# Mutations in a minibinder against a RelA/SpoT domain protein

The target is a RelA/SpoT domain-containing protein from Bacillota, and the sequence shown may represent a single domain. Its binding site comprises an exposed β-strand edge and the surrounding helices and loops.

Target sequence: MNDIAKSLGSEMYGLEFSVKTASSVEDKIARKKKVGYTEKEAIESMGDIVRYTQLCSHDKIAGNTIKTIELLTKKGYDVIEVDNKYLDPNSDYKGVHINAVSPEGQKFELQIHSKESMEVKDKIHPMYEEARNVKTSENRSIELKKKMKEISSALPQPKGIESVKNFKKG

Starting 72-residue minibinder: MSVKEKFANQFSEAQRALAERAFPLAEVLAEEGSSVEFEKLKDDDEELQFVMKLTSPDDPDDPIYIIITIDL

Computed backbone of the complex, before any changes:
């Protein structure tokens, strides 16, 4: 029983992500309200999102990001943000995020990753969730954030990644 | 066989209706001449998740994978 999903999971890491819990959902609502969302707006911002992750060789991340932006633009997509976390030495997380709007008006996020960066992301994800939980002490949250930064800092910079500039409309 | 036809053979009618938003982007990212393989990864009451493997004839040993997650 060899399939693409099994091959990916055995070679790079599992593609199953954490099960959403009531406390995680409640924490997300609370954080959105903290930055100005109504409860209704916070809830409506969940559940109708299609998320995309491109996986490629680590040293092709920069080139593939640039090519993807060019393809999207050529096809009439509106690229509204490029967030290159590799340019921030203090980031708890390394990855490239593209936010765009389709010609039909649908917002979406595309992340660009490698096997190596996805393994790091998967390793730090539970730490990130615990550090954000309102029940977690400040001392524990600081400890988790330090661990996430140590793990993320061990990820090598992709070749040519400095050519991927941060960008945000508006 | 088009991306839509390959997709339709592996997914329920309801799943296809939900995933319809992904088809235009998937076709943009599946460059001309590329082979496309699909696999459903997750199918529960929270998420529908699948992967596209895109293999360019110019670089057959270095495929790109697109993981697509649809929140339900």
């Amino acid at each position: 029983m060899n399939d693409i999903a099994k091959s990916l999971g055995s070679e790079m890491y599992g593609l199953e992500f954490s099960v959403k819990t009531a406390s995680s959902v409640e924490d997300k609502i609370a954080r959105k309200k903290k930055v100005g969302y109504t409860e209704k707006e916070a809830i409506e911002s969940m559940g109708d999102i299609v998320r995309y992750t491109q996986l490629c060789s680590h040293d092709k991340i920069a080139g593939n990001t640039i090519k993807t932006i060019e393809l999207l633009t050529k096809k009439g997509y509106d690229v509204i943000e490029v967030d290159n976390k590799y340019l921030d030495p203090n980031s708890d997380y390394k990855g490239v995020h593209i936010n765009a709007v389709s010609p039909e008006g649908q917002k979406f996020e595309l992340q660009i990753h490698s096997k190596e960066s996805m393994e790091v992301k998967d390793k730090i994800h539970p730490m990130y969730e615990e550090a954000r939980n309102v029940k977690t002490s400040e001392n524990r949250s600081i400890e988790l954030k330090k661990k996430m930064k140590e793990i993320s800092s061990a990820l090598p910079q992709p070749k040519g990644i400095e050519s991927v500039k941060n960008f945000k409309k508006g | 066989m088009s991306v839509k036809e390959k997709f339709a053979n592996q997914f329920s009618e309801a799943q296809r209706a939900l995933a319809e938003r992904a088809f235009p982007l998937a076709e943009v990212l599946a460059e001309e001449g590329s082979s496309v393989e699909f696999e459903k990864l997750k199918d529960d009451d929270e998420e529908l998740q699948f992967v596209m493997k895109l293999t360019s004839p110019d670089d057959p040993d270095d495929p790109i994978y697109i993981i697509i997650t649809i929140d339900l």

All structures and binding outcomes here are computational predictions, and none has been measured.

In the starting model, the binder's third strand pairs with the target strand running from Ile49 to Leu55. The binder's second helix lies against a largely hydrophobic surface that includes target Tyr52, Leu71, Tyr77 and Phe108. Each round mutates the best design so far, and residues belong to the binder unless identified as the target's.

## Round 1: arginine 21 to lysine

Changing arginine 21 to lysine leaves predicted affinity about the same. In the second helix, Arg21 only grazes target Asp48, Val50, Tyr52 and Gln106. Lysine contacts target Gly47 and Gln106 and hydrogen-bonds to the backbone of target Met46, but Asp71 loses its backbone bond to target Ile49. These changes may offset each other, and arginine stays.

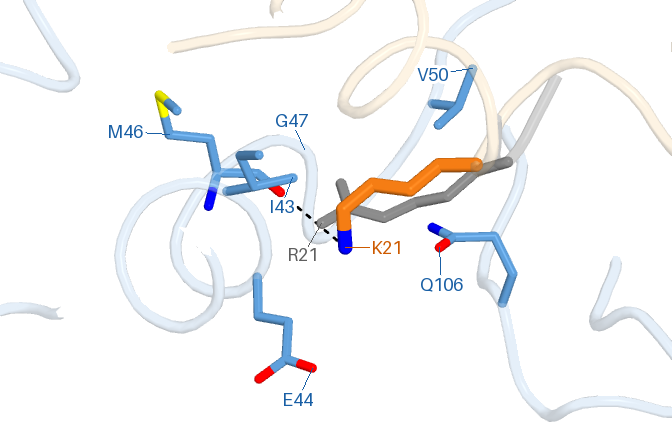
Arginine 21 (gray, overlaid on the new pose) to lysine (orange), with target residues including Met46, Gly47 and Gln106 in blue. Each close-up shows one of several predicted models, with close polar atoms joined by dashes; the discussion ignores those that don't recur across predictions.

## Round 2: isoleucine 68 to lysine

With isoleucine 68 changed to lysine, the design is predicted to bind far more weakly. Either side chain at this third-strand position rests against target Tyr52, but Leu25 now loses contact with target Tyr77, and Ile70 with target Val50. Placing a charge in nonpolar surroundings probably costs hydration and disturbs nearby packing. The mutation is discarded.

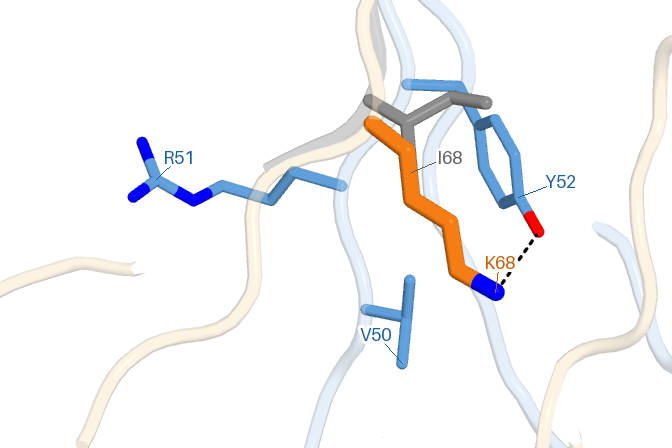
Isoleucine 68 to lysine, superimposed beside target Val50, Arg51 and Tyr52.

## Round 3: asparagine 9 to glutamine

Mutating asparagine 9 to glutamine is computed to be favorable. Neither residue makes steady contact with the target from this position in the first helix. Elsewhere, Asp45 gains a hydrogen bond to target Ser23, while Asp43 meets target Ser24 but approaches the like charge of target Glu26. Tyr65 loses its packing against target Leu55. The contacts offer no direct explanation for the benefit. Gln9 is carried forward.

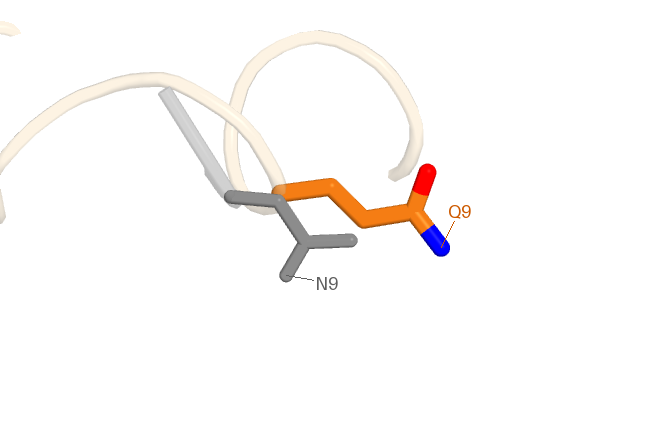
Asparagine 9 to glutamine, superimposed, with no target residue near enough to draw.

## Round 4: glutamate 31 to tyrosine and isoleucine 64 to phenylalanine

Together, glutamate 31 to tyrosine and isoleucine 64 to phenylalanine lower predicted affinity. In the second helix, Tyr31 reaches target Lys67, whereas Glu31 has no steady partner in the best design so far. In the third strand, Phe64 keeps isoleucine's contact with target Gln54 and adds target Cys56. However, Ile66 separates from target Gln54, and Asp45 loses its bond to target Ser23. The rings may displace more than they contribute, though their effects cannot be separated. Neither is kept.

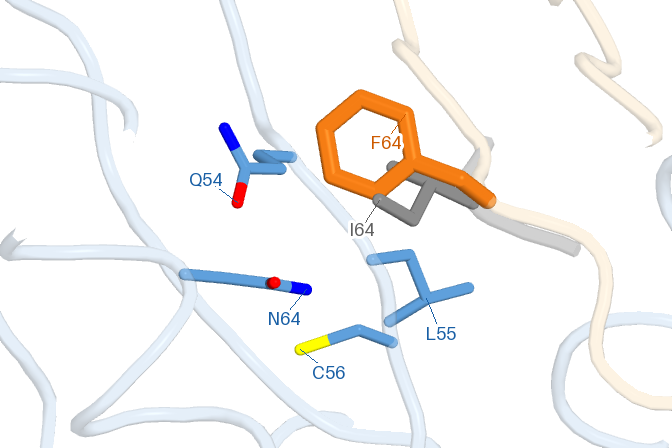
Isoleucine 64 to phenylalanine, with target Gln54, Leu55, Cys56 and Asn64.

## Round 5: tyrosine 65 to leucine

Changing tyrosine 65 to leucine is expected to hurt binding. The backbone hydrogen bond from this third-strand position to target Leu55 survives, but tyrosine's contact with target Ile4 disappears, as does the bond between Asp45 and target Ser23. Leucine may lack the reach of the aromatic ring, and tyrosine is retained.

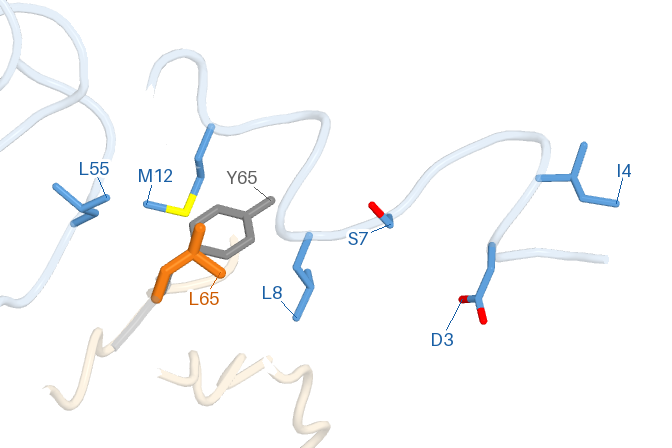
Tyrosine 65 to leucine, with target residues including Ile4, Leu8, Met12 and Leu55.

## Round 6: leucine 25 to alanine and glutamate 39 to aspartate

The design combining leucine 25 to alanine with glutamate 39 to aspartate is predicted to bind more tightly. Ala25 preserves leucine's contacts with target Tyr52, Tyr77 and Phe108, and its backbone gains a hydrogen bond to target Tyr77. In the first strand, Glu39 only brushes target Met1, Ile4 and Phe17, whereas Asp39 lies against target Leu8 and hydrogen-bonds to its backbone.

Alanine may let the second helix settle closer, consistent with new contacts from Gln15 to target Val25 and from Arg21 to target Gln106. Neither mutation is tested alone, so the credit belongs to the pair. Both join Gln9 in the best design so far.

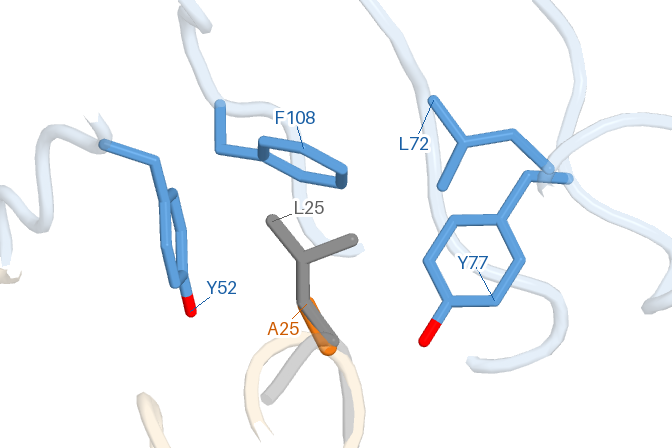
Leucine 25 to alanine, with target Tyr52, Leu72, Tyr77 and Phe108.

## Round 7: aspartate 45 to glutamate

Mutating aspartate 45 to glutamate is computed to be neutral. Either loop residue contacts target Ser23 and Lys28 and forms a salt bridge with target Arg31, although glutamate's hydrogen bond to target Ser23 runs between backbones. This site appears to accommodate either length of acidic side chain. Asp45 stays.

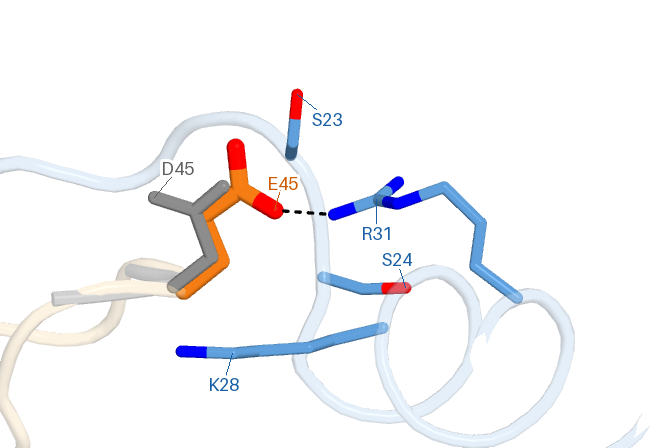
Aspartate 45 to glutamate, with target Ser23, Ser24, Lys28 and Arg31.

## Round 8: glutamate 32 to leucine

After glutamate 32 is changed to leucine, predicted affinity is essentially unchanged. From the second helix, Glu32 hydrogen-bonds to target Gln54 and Thr68 and touches target Leu71. Leucine gives up those bonds and leans against target Lys67 and Leu71. Nonpolar contact plausibly compensates for the lost polar interactions, but the mutation is not adopted.

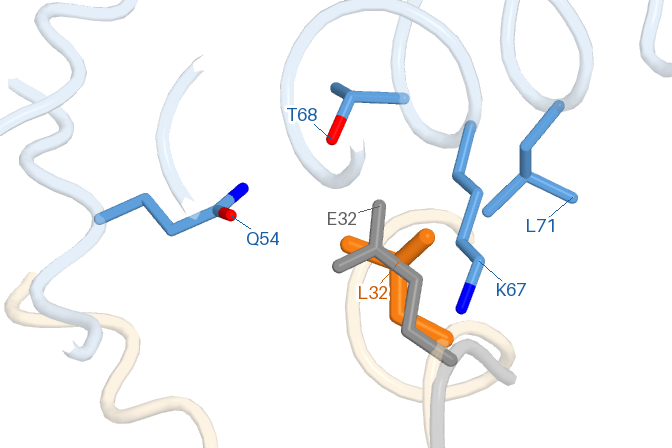
Glutamate 32 to leucine, with target Gln54, Lys67, Thr68 and Leu71.

## Round 9: aspartate 44 to asparagine and aspartate 71 to serine

With aspartate 44 changed to asparagine and aspartate 71 to serine, the design is expected to bind about as well. Loop position 44 remains marginal to the interface. In the third strand, Ser71 loses aspartate's salt bridge to target Arg51 and packing against target Ile49, but preserves the backbone bonds to target Gly47 and Ile49. Backbone pairing may therefore matter more here than charge. Both aspartates are retained.

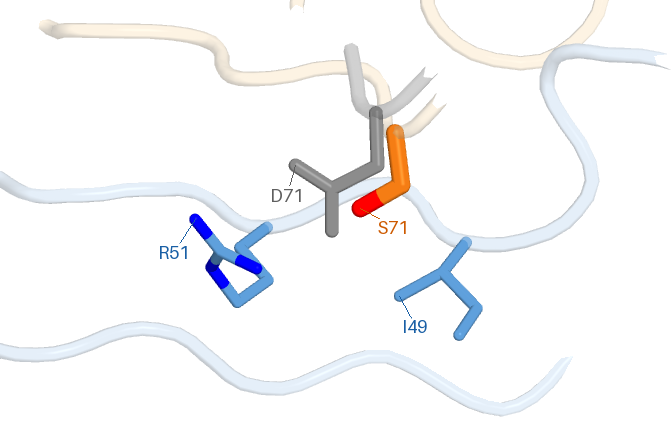
Aspartate 71 to serine, with target Ile49 and Arg51.

## Round 10: lysine 40 to leucine and aspartate 58 to serine

Pairing lysine 40 to leucine with aspartate 58 to serine is computed to be unfavorable. Neither original residue has a steady target partner. Leu40, in the first strand, just skims target Asn2 and Ala5, and loop residue Ser58 remains unengaged. Farther away, Gln15 loses contact with target Val25, and Arg21 its packing against target Asp48 and Gln106. Contacts at the mutated positions do not explain the result, and the pair is dropped.

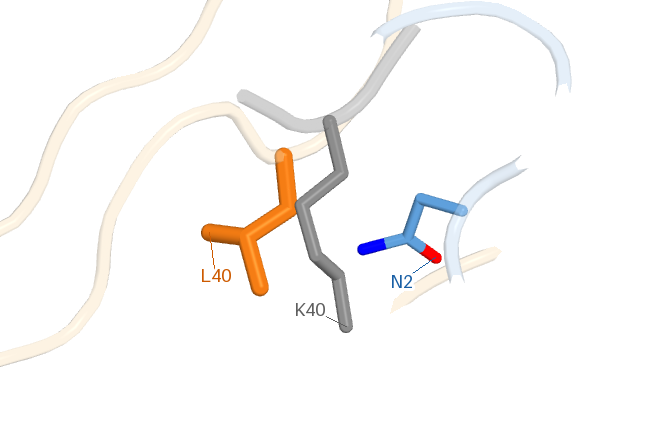
Lysine 40 to leucine, with target Asn2.

## Round 11: alanine 22 to tryptophan and alanine 25 to tyrosine

Changing alanine 22 to tryptophan and alanine 25 to tyrosine is expected to give a much weaker binder. Trp22 keeps its backbone bond to target Tyr52 but loses alanine's contact with target Val50. Tyr25 adds contacts with target Ser102 and Gln106 while forfeiting the backbone bond to target Tyr77. Arg21 also loses its salt bridge to target Asp48, and Leu29 leaves target Tyr52. One or both rings probably prevent the second helix from seating closely. The alanines stay.

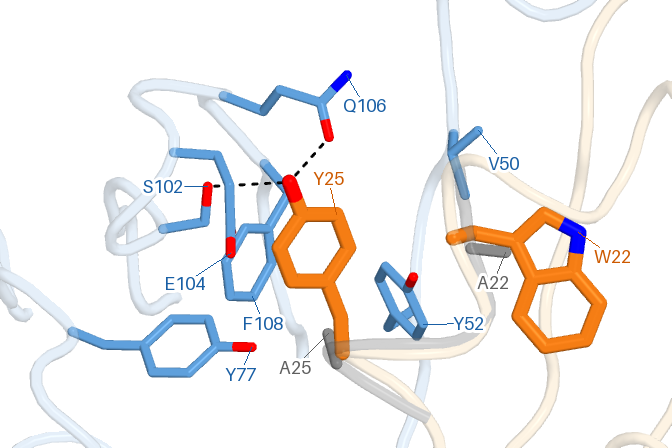
Alanine 22 to tryptophan and alanine 25 to tyrosine, with target residues including Val50, Tyr52, Tyr77 and Phe108.

## Round 12: glutamate 32 to leucine and leucine 41 to histidine

Combining glutamate 32 to leucine with leucine 41 to histidine makes little difference to predicted affinity. Leu32 again exchanges hydrogen bonds for nonpolar contact. In the first strand, Leu41 touches target Met12, whereas His41 makes a backbone hydrogen bond to target Ser18. Because Leu32 alone is computed to be neutral, histidine also seems to be tolerated. Neither is carried forward.

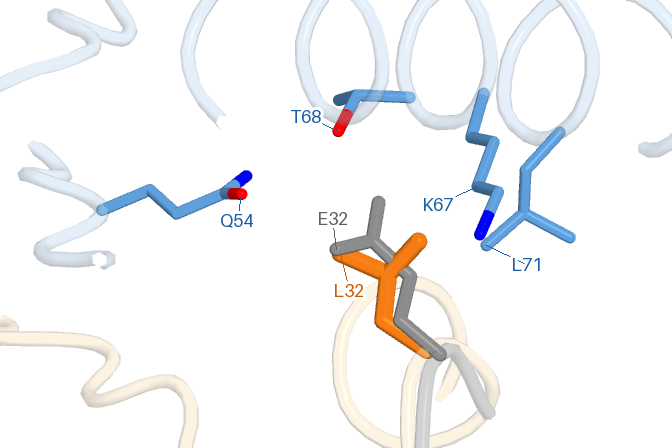
Glutamate 32 to leucine in the double mutant, with target Gln54, Lys67, Thr68 and Leu71.

## Round 13: leucine 29 to lysine and glutamate 46 to glutamine

When leucine 29 is changed to lysine and glutamate 46 to glutamine, predicted affinity is far lower. Leu29 in the second helix rests against target Tyr52, while Lys29 instead hydrogen-bonds to target Thr68. The binder shifts, Arg21 loses its salt bridge to target Asp48, and Glu32 loses its bond to target Gln54. Loop position 46 has no steady contact in either form, so the charge at position 29 is the likelier cause, although it is not tested alone. Both mutations are discarded.

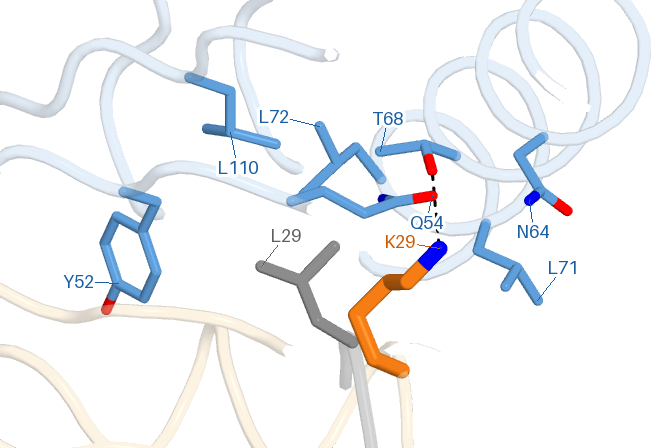
Leucine 29 to lysine, with target residues including Tyr52, Gln54, Thr68 and Leu110.

## Round 14: aspartate 62 to valine

The aspartate 62 to valine variant is predicted to bind more weakly. From its loop, Asp62 hydrogen-bonds to target Ser57 and forms a salt bridge with target Lys60. Valine's side chain can do neither and only grazes target Ser57, which probably accounts for the decline. Aspartate is kept.

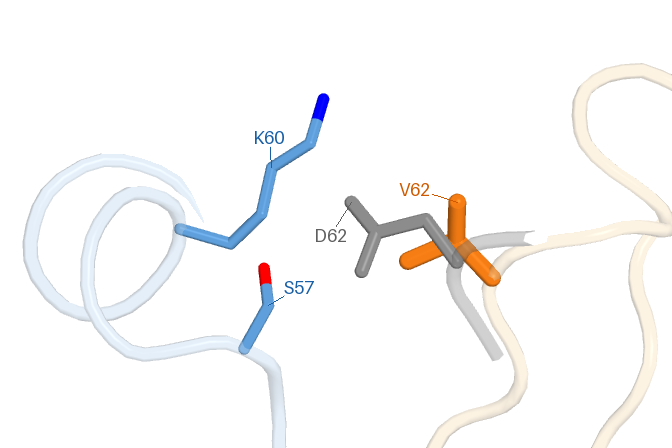
Aspartate 62 to valine, with target Ser57 and Lys60.

## Round 15: isoleucine 66 to serine and threonine 69 to proline

Mutating isoleucine 66 to serine and threonine 69 to proline is expected to hurt binding severely. Ile66 sits against target Gln54, which serine scarcely reaches. Pro69 still contacts target Arg51 but loses threonine's backbone hydrogen bond to it. Proline lacks an amide hydrogen and fits poorly in paired strands, so impaired pairing and reduced packing may both contribute. Neither mutation is kept.

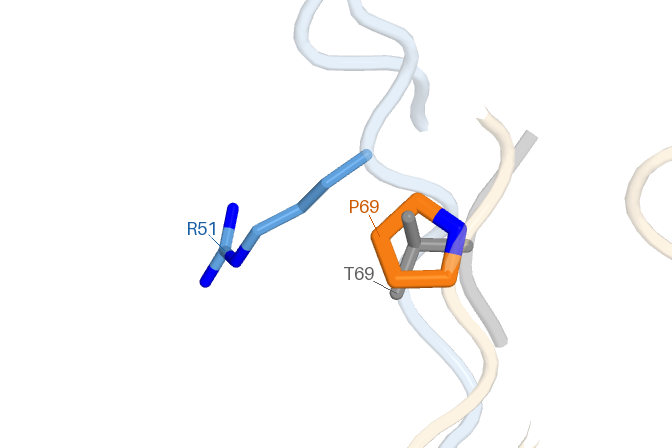
Threonine 69 to proline, with target Arg51.

## Final design: asparagine 9 to glutamine, leucine 25 to alanine and glutamate 39 to aspartate

The best design overall carries Gln9, Ala25 and Asp39 and is predicted to bind far more tightly than the starting design, with a confidently modelled interface.

Final sequence: MSVKEKFAQQFSEAQRALAERAFPAAEVLAEEGSSVEFDKLKDDDEELQFVMKLTSPDDPDDPIYIIITIDL

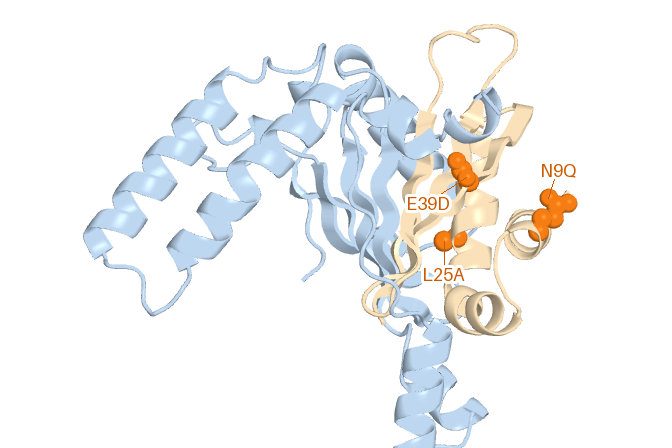
The final complex, with the target in pale blue, the binder in pale orange and the mutated side chains as orange spheres.

## What this target wants from a binder

The predictions favor an uninterrupted binder strand whose backbone at positions 65, 67, 69 and 71 pairs with the target from Gly47 to Leu55. Along that strand, they prefer aromatic Tyr65 to leucine and hydrophobic Ile68 to lysine. In the second helix, they favor small residues at positions 22 and 25 and nonpolar Leu29 beside target Tyr52, though this evidence comes from paired mutations.

Around this core, the models favor acidic Asp62 opposite target Lys60 and accept either acid at position 45, opposite target Arg31. Gln9 appears to help indirectly, and Asp39 is favored in combination with Ala25. Positions 32, 41, 44 and 71 tolerate the substitutions tried, as does position 21 in the starting design. The predictions argue most strongly against lysine in the hydrophobic contact with target Tyr52, bulky rings at binder positions 22 and 25 together, and changes that remove packing and backbone bonding from the paired strand.